The target was a bacterial DUF2200 domain-containing protein, or possibly one domain of it, and the binder was an antibody Fv.

Target sequence: MNQDDKMAQLTFATVYPLYVAKLARKNRSQAELDQVIQWLTGYSPAEIAAMKINPELTLESFFDQAPQMNPNRSLITGSICGVKVQKIQDPLVQNVRYLDKLVDNLYKGKSIEKVLFK

Starting heavy and light chains: VH: EVQLVQSGAEVKKPGESLKISCKGSGYTSTDVYIGWVRQMPGKGLEWMGIINIVNGLLRYSPSFQGQVTISADKSITTAYLQWSSLKASDTAMYYCARFRRFGRPLELYWGQGTLVTVSS VL: DIVMTQTPLSSPVTLGQPASISCRSSQSLYENGGIYMLSWLQQRPGQPPRLLIYKASNRYSGVPDRFSGSGAGTDFTLKISRVEAEDVGVYYCMQYLQHPFTFGGGTKVEIK

Here is the predicted structure of the unmutated complex.
């Protein structure tokens, strides 16, 4: 199974608490994580609350069912896991790495206003 | 080959309940999205809502929220559209559609339709 | 909700001549990387709809090359270069950028 297939099979319920734990190490809040997710995908707080405990929701489904992927996500640049996000061709992989990069920017201390592109 | 087979045509009276079905077959996938689309006589298409029958995630279009119930049975790859009390204005053709927005290409496959007629 | 407006309502066309159908959205359908989340569907009389064009300009597998899509932003066009008898039906644009997905009102193509 290639890297793209492995990424598609991860569930949101698995990934979400890993993001929370990562951010907590730098005193960044779950509320800030939820703001990033809402900005990127258009999901409501209630939807995020339900999705983070749904063991059947893959990342593929999570992004495919998003109300609206933010068009300004194309302004997200830089590397995550050794890959430049702006150069990723597969839309699913790119959306996953956009989320990774936004969370990483919070982890590195950027203010929420500077992480979310308007 | 992906196929969507819908339950047969229905003739009902106002106030009766109804549940129609859409059974999918073909490729096995971890995600199966089924949407319901209404076409009133002589009118265009209206997206009613979508359900992922594997993970249960469900979204109604606002004008249909509270008007119908969309549900699924993952064990038989079937989606349902249900009314608790039919009205004459529910007379329409109802299509189910398999949808996958970010695939290459767009996956949008249609069932054959279920005609629902509600009259006195 | 994104409102999709199609023109014309009806397009009577002589066999072998071109047809052109317009679709306008109430907001940009730009998604990312130059991609517009706009599809064109064909509904022949008595049949379910079928996909013709996705991402504004990509012809779906098995669709004849006389069908082409173009456009950007809020304005999109479906063209049939040489209308054939089997092209009679109603054509819909559909945006799939954001939920709820929405359709245009339809354009009836008919032979005059």
């Amino acid at each position: 199974m290639n890297q793209d297939d492995k990424m598609a099979q991860l569930t949101f319920a698995t990934v979400y608490p890993l993001y929370v734990a990562k951010l907590a190490r730098k005193n960044r809040s779950q509320a800030e994580l939820d703001q990033v997710i809402q900005w990127l995908t258009g999901y409501s707080p209630a939807e995020i609350a339900a999705m983070k405990i749904n063991p059947e929701l893959t990342l593929e489904s999570f992004f495919d069912q998003a109300p609206q992927m933010n068009p300004n996500r194309s302004l997200i640049t830089g590397s995550i896991c050794g890959v430049k996000v702006q150069k990723i061709q597969d839309p699913l992989v790119q959306n996953v790495r956009y989320l990774d990069k936004l969370v990483d920017n919070l982890y590195k201390g950027k203010s929420i206003e500077k992480v979310l592109f308007k | 080959e992906v196929q969507l087979v819908q339950s047969g045509a229905e003739v009902k009276k106002p106030g009766e309940s109804l549940k129609i079905s859409c059974k999918g077959s073909g490729y096995t996938s971890t995600d199966v999205y089924i949407g319901w689309v209404r076409q009133m006589p002589g009118k265009g298409l209206e997206w009613m809502g979508i359900i992922n029958i594997v993970n249960g995630l469900l979204r109604y279009s606002p004008s249909f929220q509270g008007q119908v119930t969309i549900s699924a049975d993952k064990s038989i790859t079937t989606a349902y559209l249900q009314w608790s009390s039919l009205k004459a204005s529910d007379t329409a053709m109802y299509y189910c559609a398999r949808f996958r927005r970010f695939g290459r290409p767009l996956e949008l496959y249609w069932g054959q339709g279920t005609l629902v007629t509600v009259s006195s | 909700d994104i409102v999709m407006t199609q023109t014309p309502l009806s397009s009577p066309v002589t066999l072998g001549q071109p047809a052109s159908i317009s679709c306008r959205s109430s907001q940009s359908l730009y998604e990312n990387g130059g991609i517009y989340m706009l599809s064109w569907l064909q509904q022949r009389p008595g049949q379910p709809p079928r996909l013709l064009i996705y991402k504004a300009s990509n012809r779906y597998s098995g669709v004849p090359d006389r069908f082409s899509g173009s456009g950007a932003g809020t304005d999109f066009t479906l063209k049939i270069s040489r209308v054939e008898a089997e092209d009679v039906g109603v054509y819909y644009c559909m945006q799939y950028l954001q939920h709820p997905f929405t359709f245009g009102g339809g354009t009836k193509v008919e032979i005059k």

The site combined helices and loops, chiefly from Glu47 to Arg73 and from Ile88 to Asn95 of the target, and was rich in acidic residues, including Glu47, Glu56, Glu60 and Asp64. Numbering is sequential along each chain, following no antibody scheme. All structures and binding outcomes in this ranked series were predicted in silico, and none was measured.

## Round 1: heavy F102Y

The CDR-H3 mutation F102Y outperformed the starting design in silico and became the template, the running best on which further mutations were made. Heavy Phe102 had rested against target Phe63, Asp64 and Met69, with a backbone hydrogen bond to Asp64. Tyrosine lay against Phe63, Asp64 and Pro91, while heavy Arg104 gained a salt bridge to target Asp5. The added hydroxyl had no evident partner, so the benefit may have come from how the loop settled.

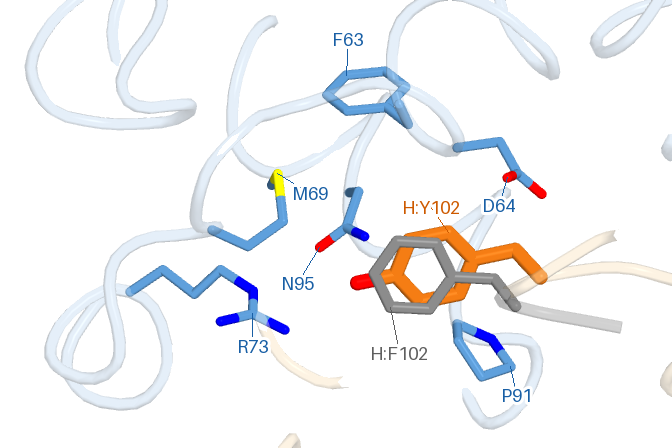
Heavy F102Y near target Phe63, Asp64, Met69 and Pro91, with the old side chain gray, the new one orange and target residues blue. Throughout, dashed lines are the polar contacts of just the one model drawn; the discussion ignores those that don't recur across predictions.

## Round 2: heavy D31N

With D31N in CDR-H1, the design outperformed the template in silico and replaced it. Heavy Asp31 had held a negative charge close to target Glu60. Asparagine, similar in shape but neutral, hydrogen-bonded to target Thr58 and Ser61, and probably relieved that repulsion.

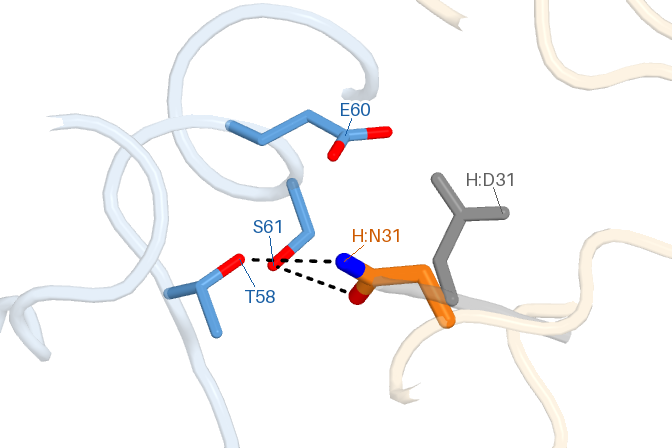
Heavy D31N beside target Thr58, Glu60 and Ser61.

## Round 3: light N32S

The CDR-L1 mutation N32S roughly matched the template and was not kept. Light Asn32 had lain against target Pro91 and Gln94 and hydrogen-bonded to the latter. Serine preserved only the bond, suggesting that the packing added little.

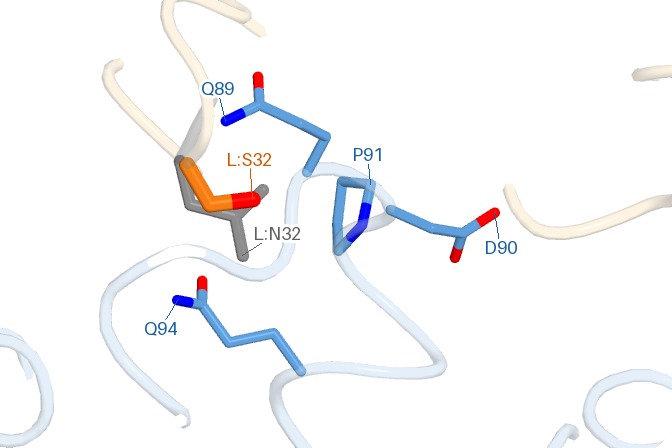
Light N32S with target Gln89, Asp90, Pro91 and Gln94.

## Round 4: heavy R59Y

R59Y, in CDR-H2, underperformed by a wide margin in silico and was discarded. Heavy Arg59 had formed a salt bridge with target Glu47 and leaned on Pro67, whereas tyrosine only grazed Gln65. A neutral ring cannot reproduce that charge pairing, which probably accounted for much of the decline.

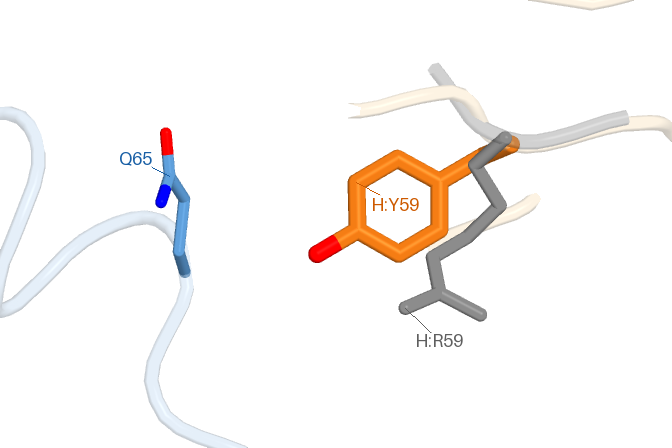
Heavy R59Y near target Gln65, with the old binder superimposed on the new pose.

## Round 5: heavy N52T

The CDR-H2 variant N52T underperformed in silico, leaving the template in place. Heavy Asn52 had both packed against and hydrogen-bonded to target Gln65. Threonine made only glancing contact with Ser61 and Gln65, its short, branched side chain apparently lacking the reach of the amide.

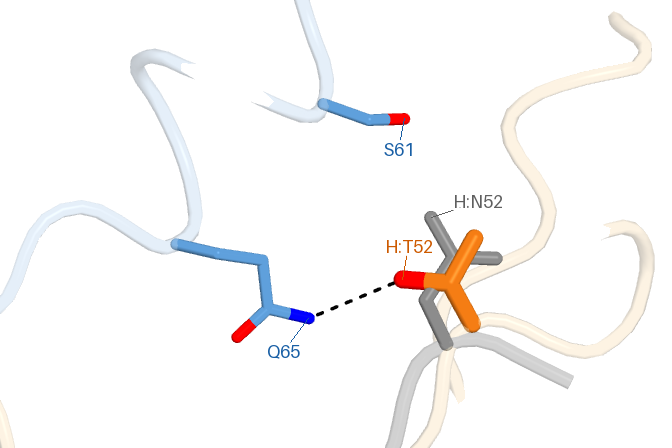
Heavy N52T beside target Ser61 and Gln65.

## Round 6: heavy N31V and Y102R

Together, N31V and Y102R greatly underperformed in silico, and neither was retained. Heavy Val31 touched target Glu60 and Ser61 but could not make asparagine's hydrogen bonds to Thr58 and Ser61. Heavy Arg102 bonded to target Asp64 and the Phe63 backbone, giving up the ring's packing against Phe63. Either loss could have been responsible, since the mutations were not tested separately.

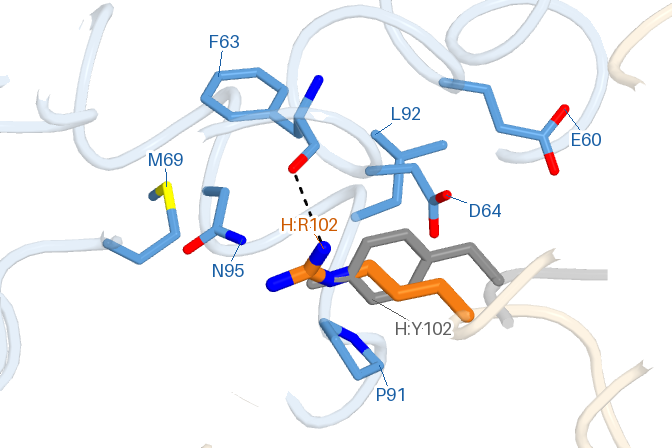
Heavy Y102R among target Phe63, Asp64, Pro91 and Leu92.

## Round 7: heavy R59M

R59M markedly underperformed the template in silico and was dropped. Methionine settled against target Gln65, without arginine's contacts to Glu47 and Pro67. A flexible neutral chain thus fared poorly, as the aromatic one had, strengthening the inference that heavy position 59 needed its positive charge.

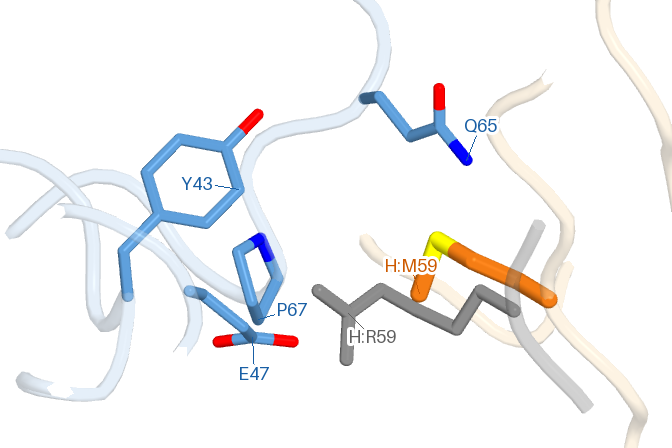
Heavy R59M with target Tyr43, Glu47, Gln65 and Pro67.

## Round 8: heavy N55T

Carrying N55T in CDR-H2, the design underperformed in silico and was set aside. Threonine retained heavy Asn55's backbone hydrogen bond to target Asn54 and its packing against target Glu56 and Leu57. The bonds to Ser61 and Gln65 disappeared, which suggested that the amide contributed more than bulk.

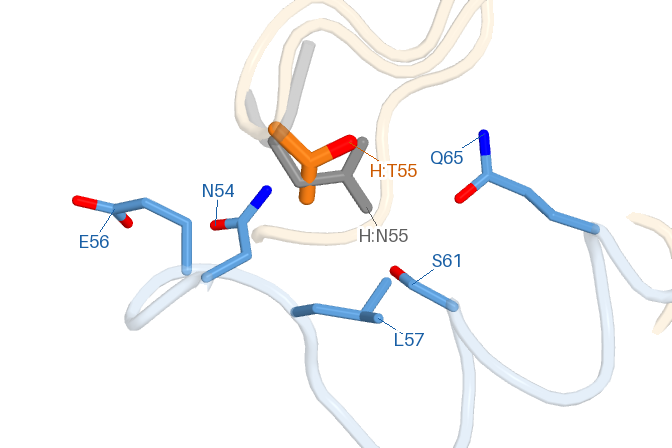
Heavy N55T among target Asn54, Glu56, Leu57, Ser61 and Gln65.

## Round 9: heavy N52P and light I35F

The pairing of heavy N52P with light I35F underperformed severely in silico, so the template stood. Heavy Pro52 still lay against target Gln65 but lost asparagine's hydrogen bond, and nearby heavy Asn55 ceased packing against target Glu56 and Leu57, perhaps because proline reshaped the loop. Light Ile35 had rested on target Pro91, whereas phenylalanine merely brushed Gln89. The cost could not be assigned to either mutation alone.

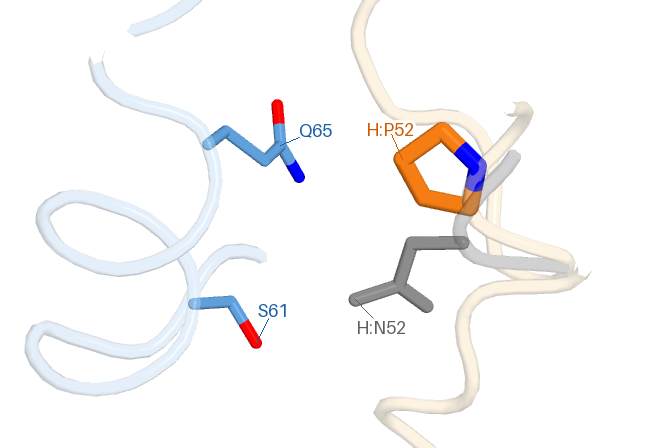
Heavy N52P beside target Ser61 and Gln65.

## Round 10: heavy Y33Q and light G33N

Heavy Y33Q combined with light G33N far outperformed the template in silico, and both mutations were carried forward. Heavy Tyr33 had hydrogen-bonded to target Glu60 and covered Ser61, Asp64 and Gln65. The slimmer glutamine bonded to Asp64 and stayed against Gln65, while heavy Asn31 exchanged its bond to target Thr58 for one to Asp64 and packed against Glu60 and Ser61.

Light Gly33 had scarcely reached target Gln89. Asparagine lay against that residue and hydrogen-bonded to the backbone of Ile88 and Gln89. Amides both donate and accept hydrogen bonds and plausibly suited each polar patch, although the share of each mutation remained unknown.

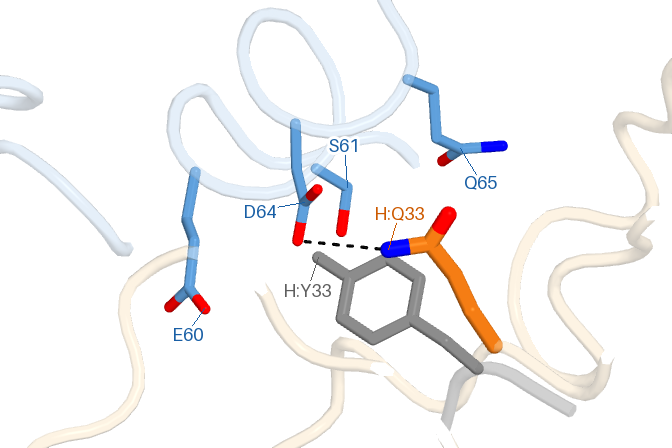
Heavy Y33Q with target Glu60, Ser61, Asp64 and Gln65.

## Round 11: heavy R101K

R101K, in CDR-H3, performed about level with the new template and was not adopted. Lysine kept the hydrogen bond from its own backbone to target Asp64 but lost arginine's other contacts there, including a salt bridge. New contacts, of heavy Tyr102 with target Glu60 and light Glu31 with target Asn95, may have compensated, or this bridge may have mattered little.

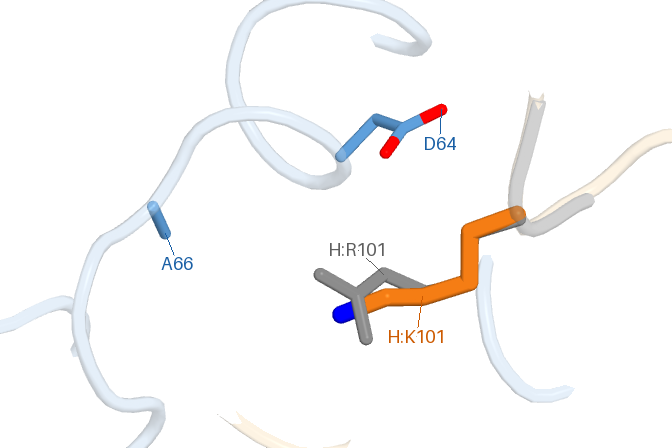
Heavy R101K beside target Asp64 and Ala66.

## Round 12: heavy N55G and Y102F

In silico, N55G with the reversion Y102F underperformed heavily, and the template was kept. Heavy Gly55 retained only the backbone bond to target Asn54, losing the packing against target Glu56 and Leu57 and the bond to Gln65. Heavy Phe102 packed as tyrosine had but lacked its hydrogen bond to target Asn95. Earlier single mutations had favored Asn55 over threonine and Tyr102 over phenylalanine, so both changes may have contributed.

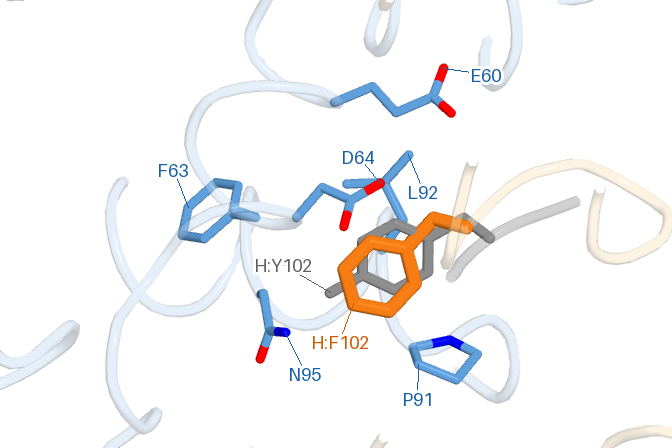
Heavy Y102F among target Phe63, Asp64, Pro91, Leu92 and Asn95.

## Round 13: heavy S29K

The CDR-H1 mutation S29K left predicted binding essentially unchanged and was not taken forward. Heavy Ser29 had only skimmed target Glu60, and lysine found no consistent partner. Extra positive charge seemed to offer little at the rim of the site.

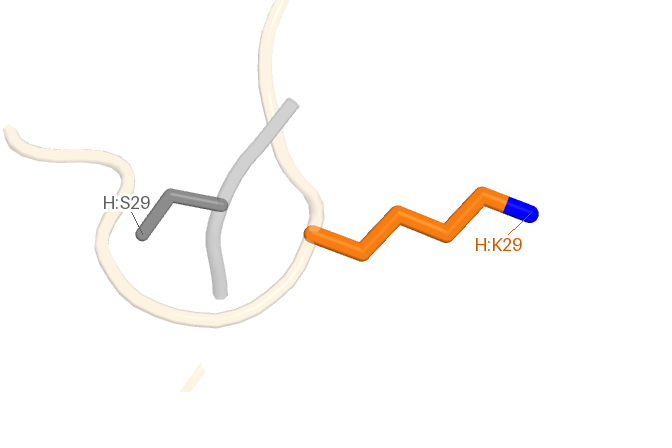
Heavy S29K, with the old binder superimposed on the new pose and no target residue near enough to draw.

## Round 14: heavy N31S and Y102L

The variant bearing N31S and Y102L underperformed in silico and was rejected. Heavy Asn31 had hydrogen-bonded to target Glu60, Ser61 and Asp64, but the shorter serine reached only Ser61. Heavy Leu102 remained against target Phe63, Asp64 and Leu92 while losing Pro91 and Asn95, and heavy Arg101 lost its salt bridge. Reduced reach at either mutated position could have explained the result.

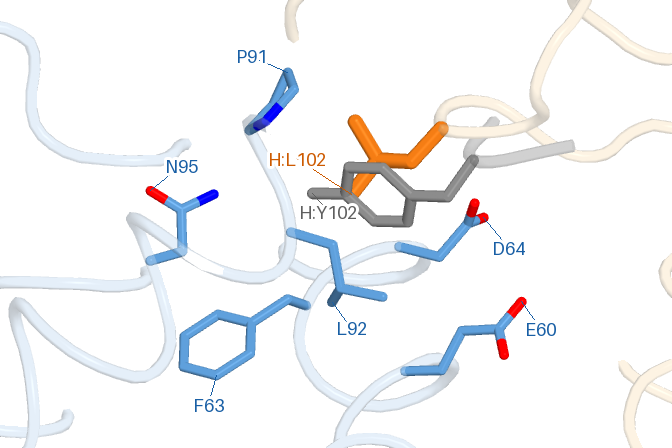
Heavy Y102L with target Phe63, Asp64, Pro91, Leu92 and Asn95.

## What the predictions favored

The best design was that of round 10, which carried heavy D31N, Y33Q and F102Y with light G33N. It far outperformed the starting design in silico, with a confidently predicted interface.

Final heavy and light chains: VH: EVQLVQSGAEVKKPGESLKISCKGSGYTSTNVQIGWVRQMPGKGLEWMGIINIVNGLLRYSPSFQGQVTISADKSITTAYLQWSSLKASDTAMYYCARFRRYGRPLELYWGQGTLVTVSS VL: DIVMTQTPLSSPVTLGQPASISCRSSQSLYENNGIYMLSWLQQRPGQPPRLLIYKASNRYSGVPDRFSGSGAGTDFTLKISRVEAEDVGVYYCMQYLQHPFTFGGGTKVEIK

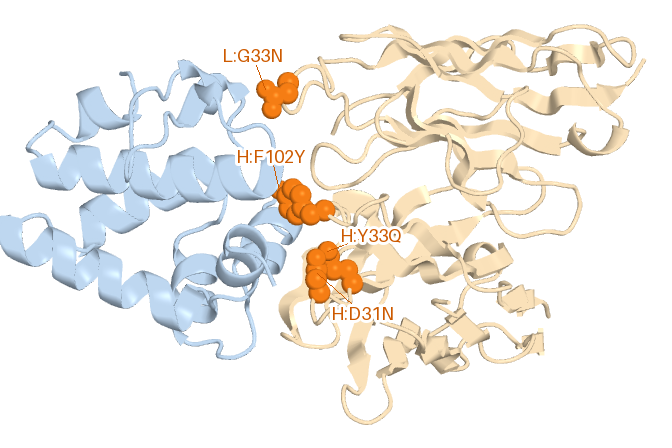
The final complex, with the target pale blue, the binder pale orange and side chains that differ from the start as orange spheres.

The predictions favored neutral amides facing target Glu60, Ser61, Asp64 and Gln65. Single mutations supported heavy Asn31, Asn52 and Asn55, whereas heavy Gln33 was supported only jointly with light Asn33, which reached the backbone of target Ile88 and Gln89. Arginine was strongly preferred at heavy position 59, opposite target Glu47, and tyrosine fared best at heavy position 102, spanning target Phe63, Pro91, Leu92 and Asn95. Heavy Lys74, Arg100 and Arg104 and light Glu31 supplied further modelled salt bridges but were never varied.

Heavy positions 29 and 101 and light position 32 each tolerated the substitution tried. The predictions weighed against placing an acid beside target Glu60, removing the charge of heavy Arg59, or trading the CDR-H2 amides for side chains that lost their hydrogen bonds to target Gln65.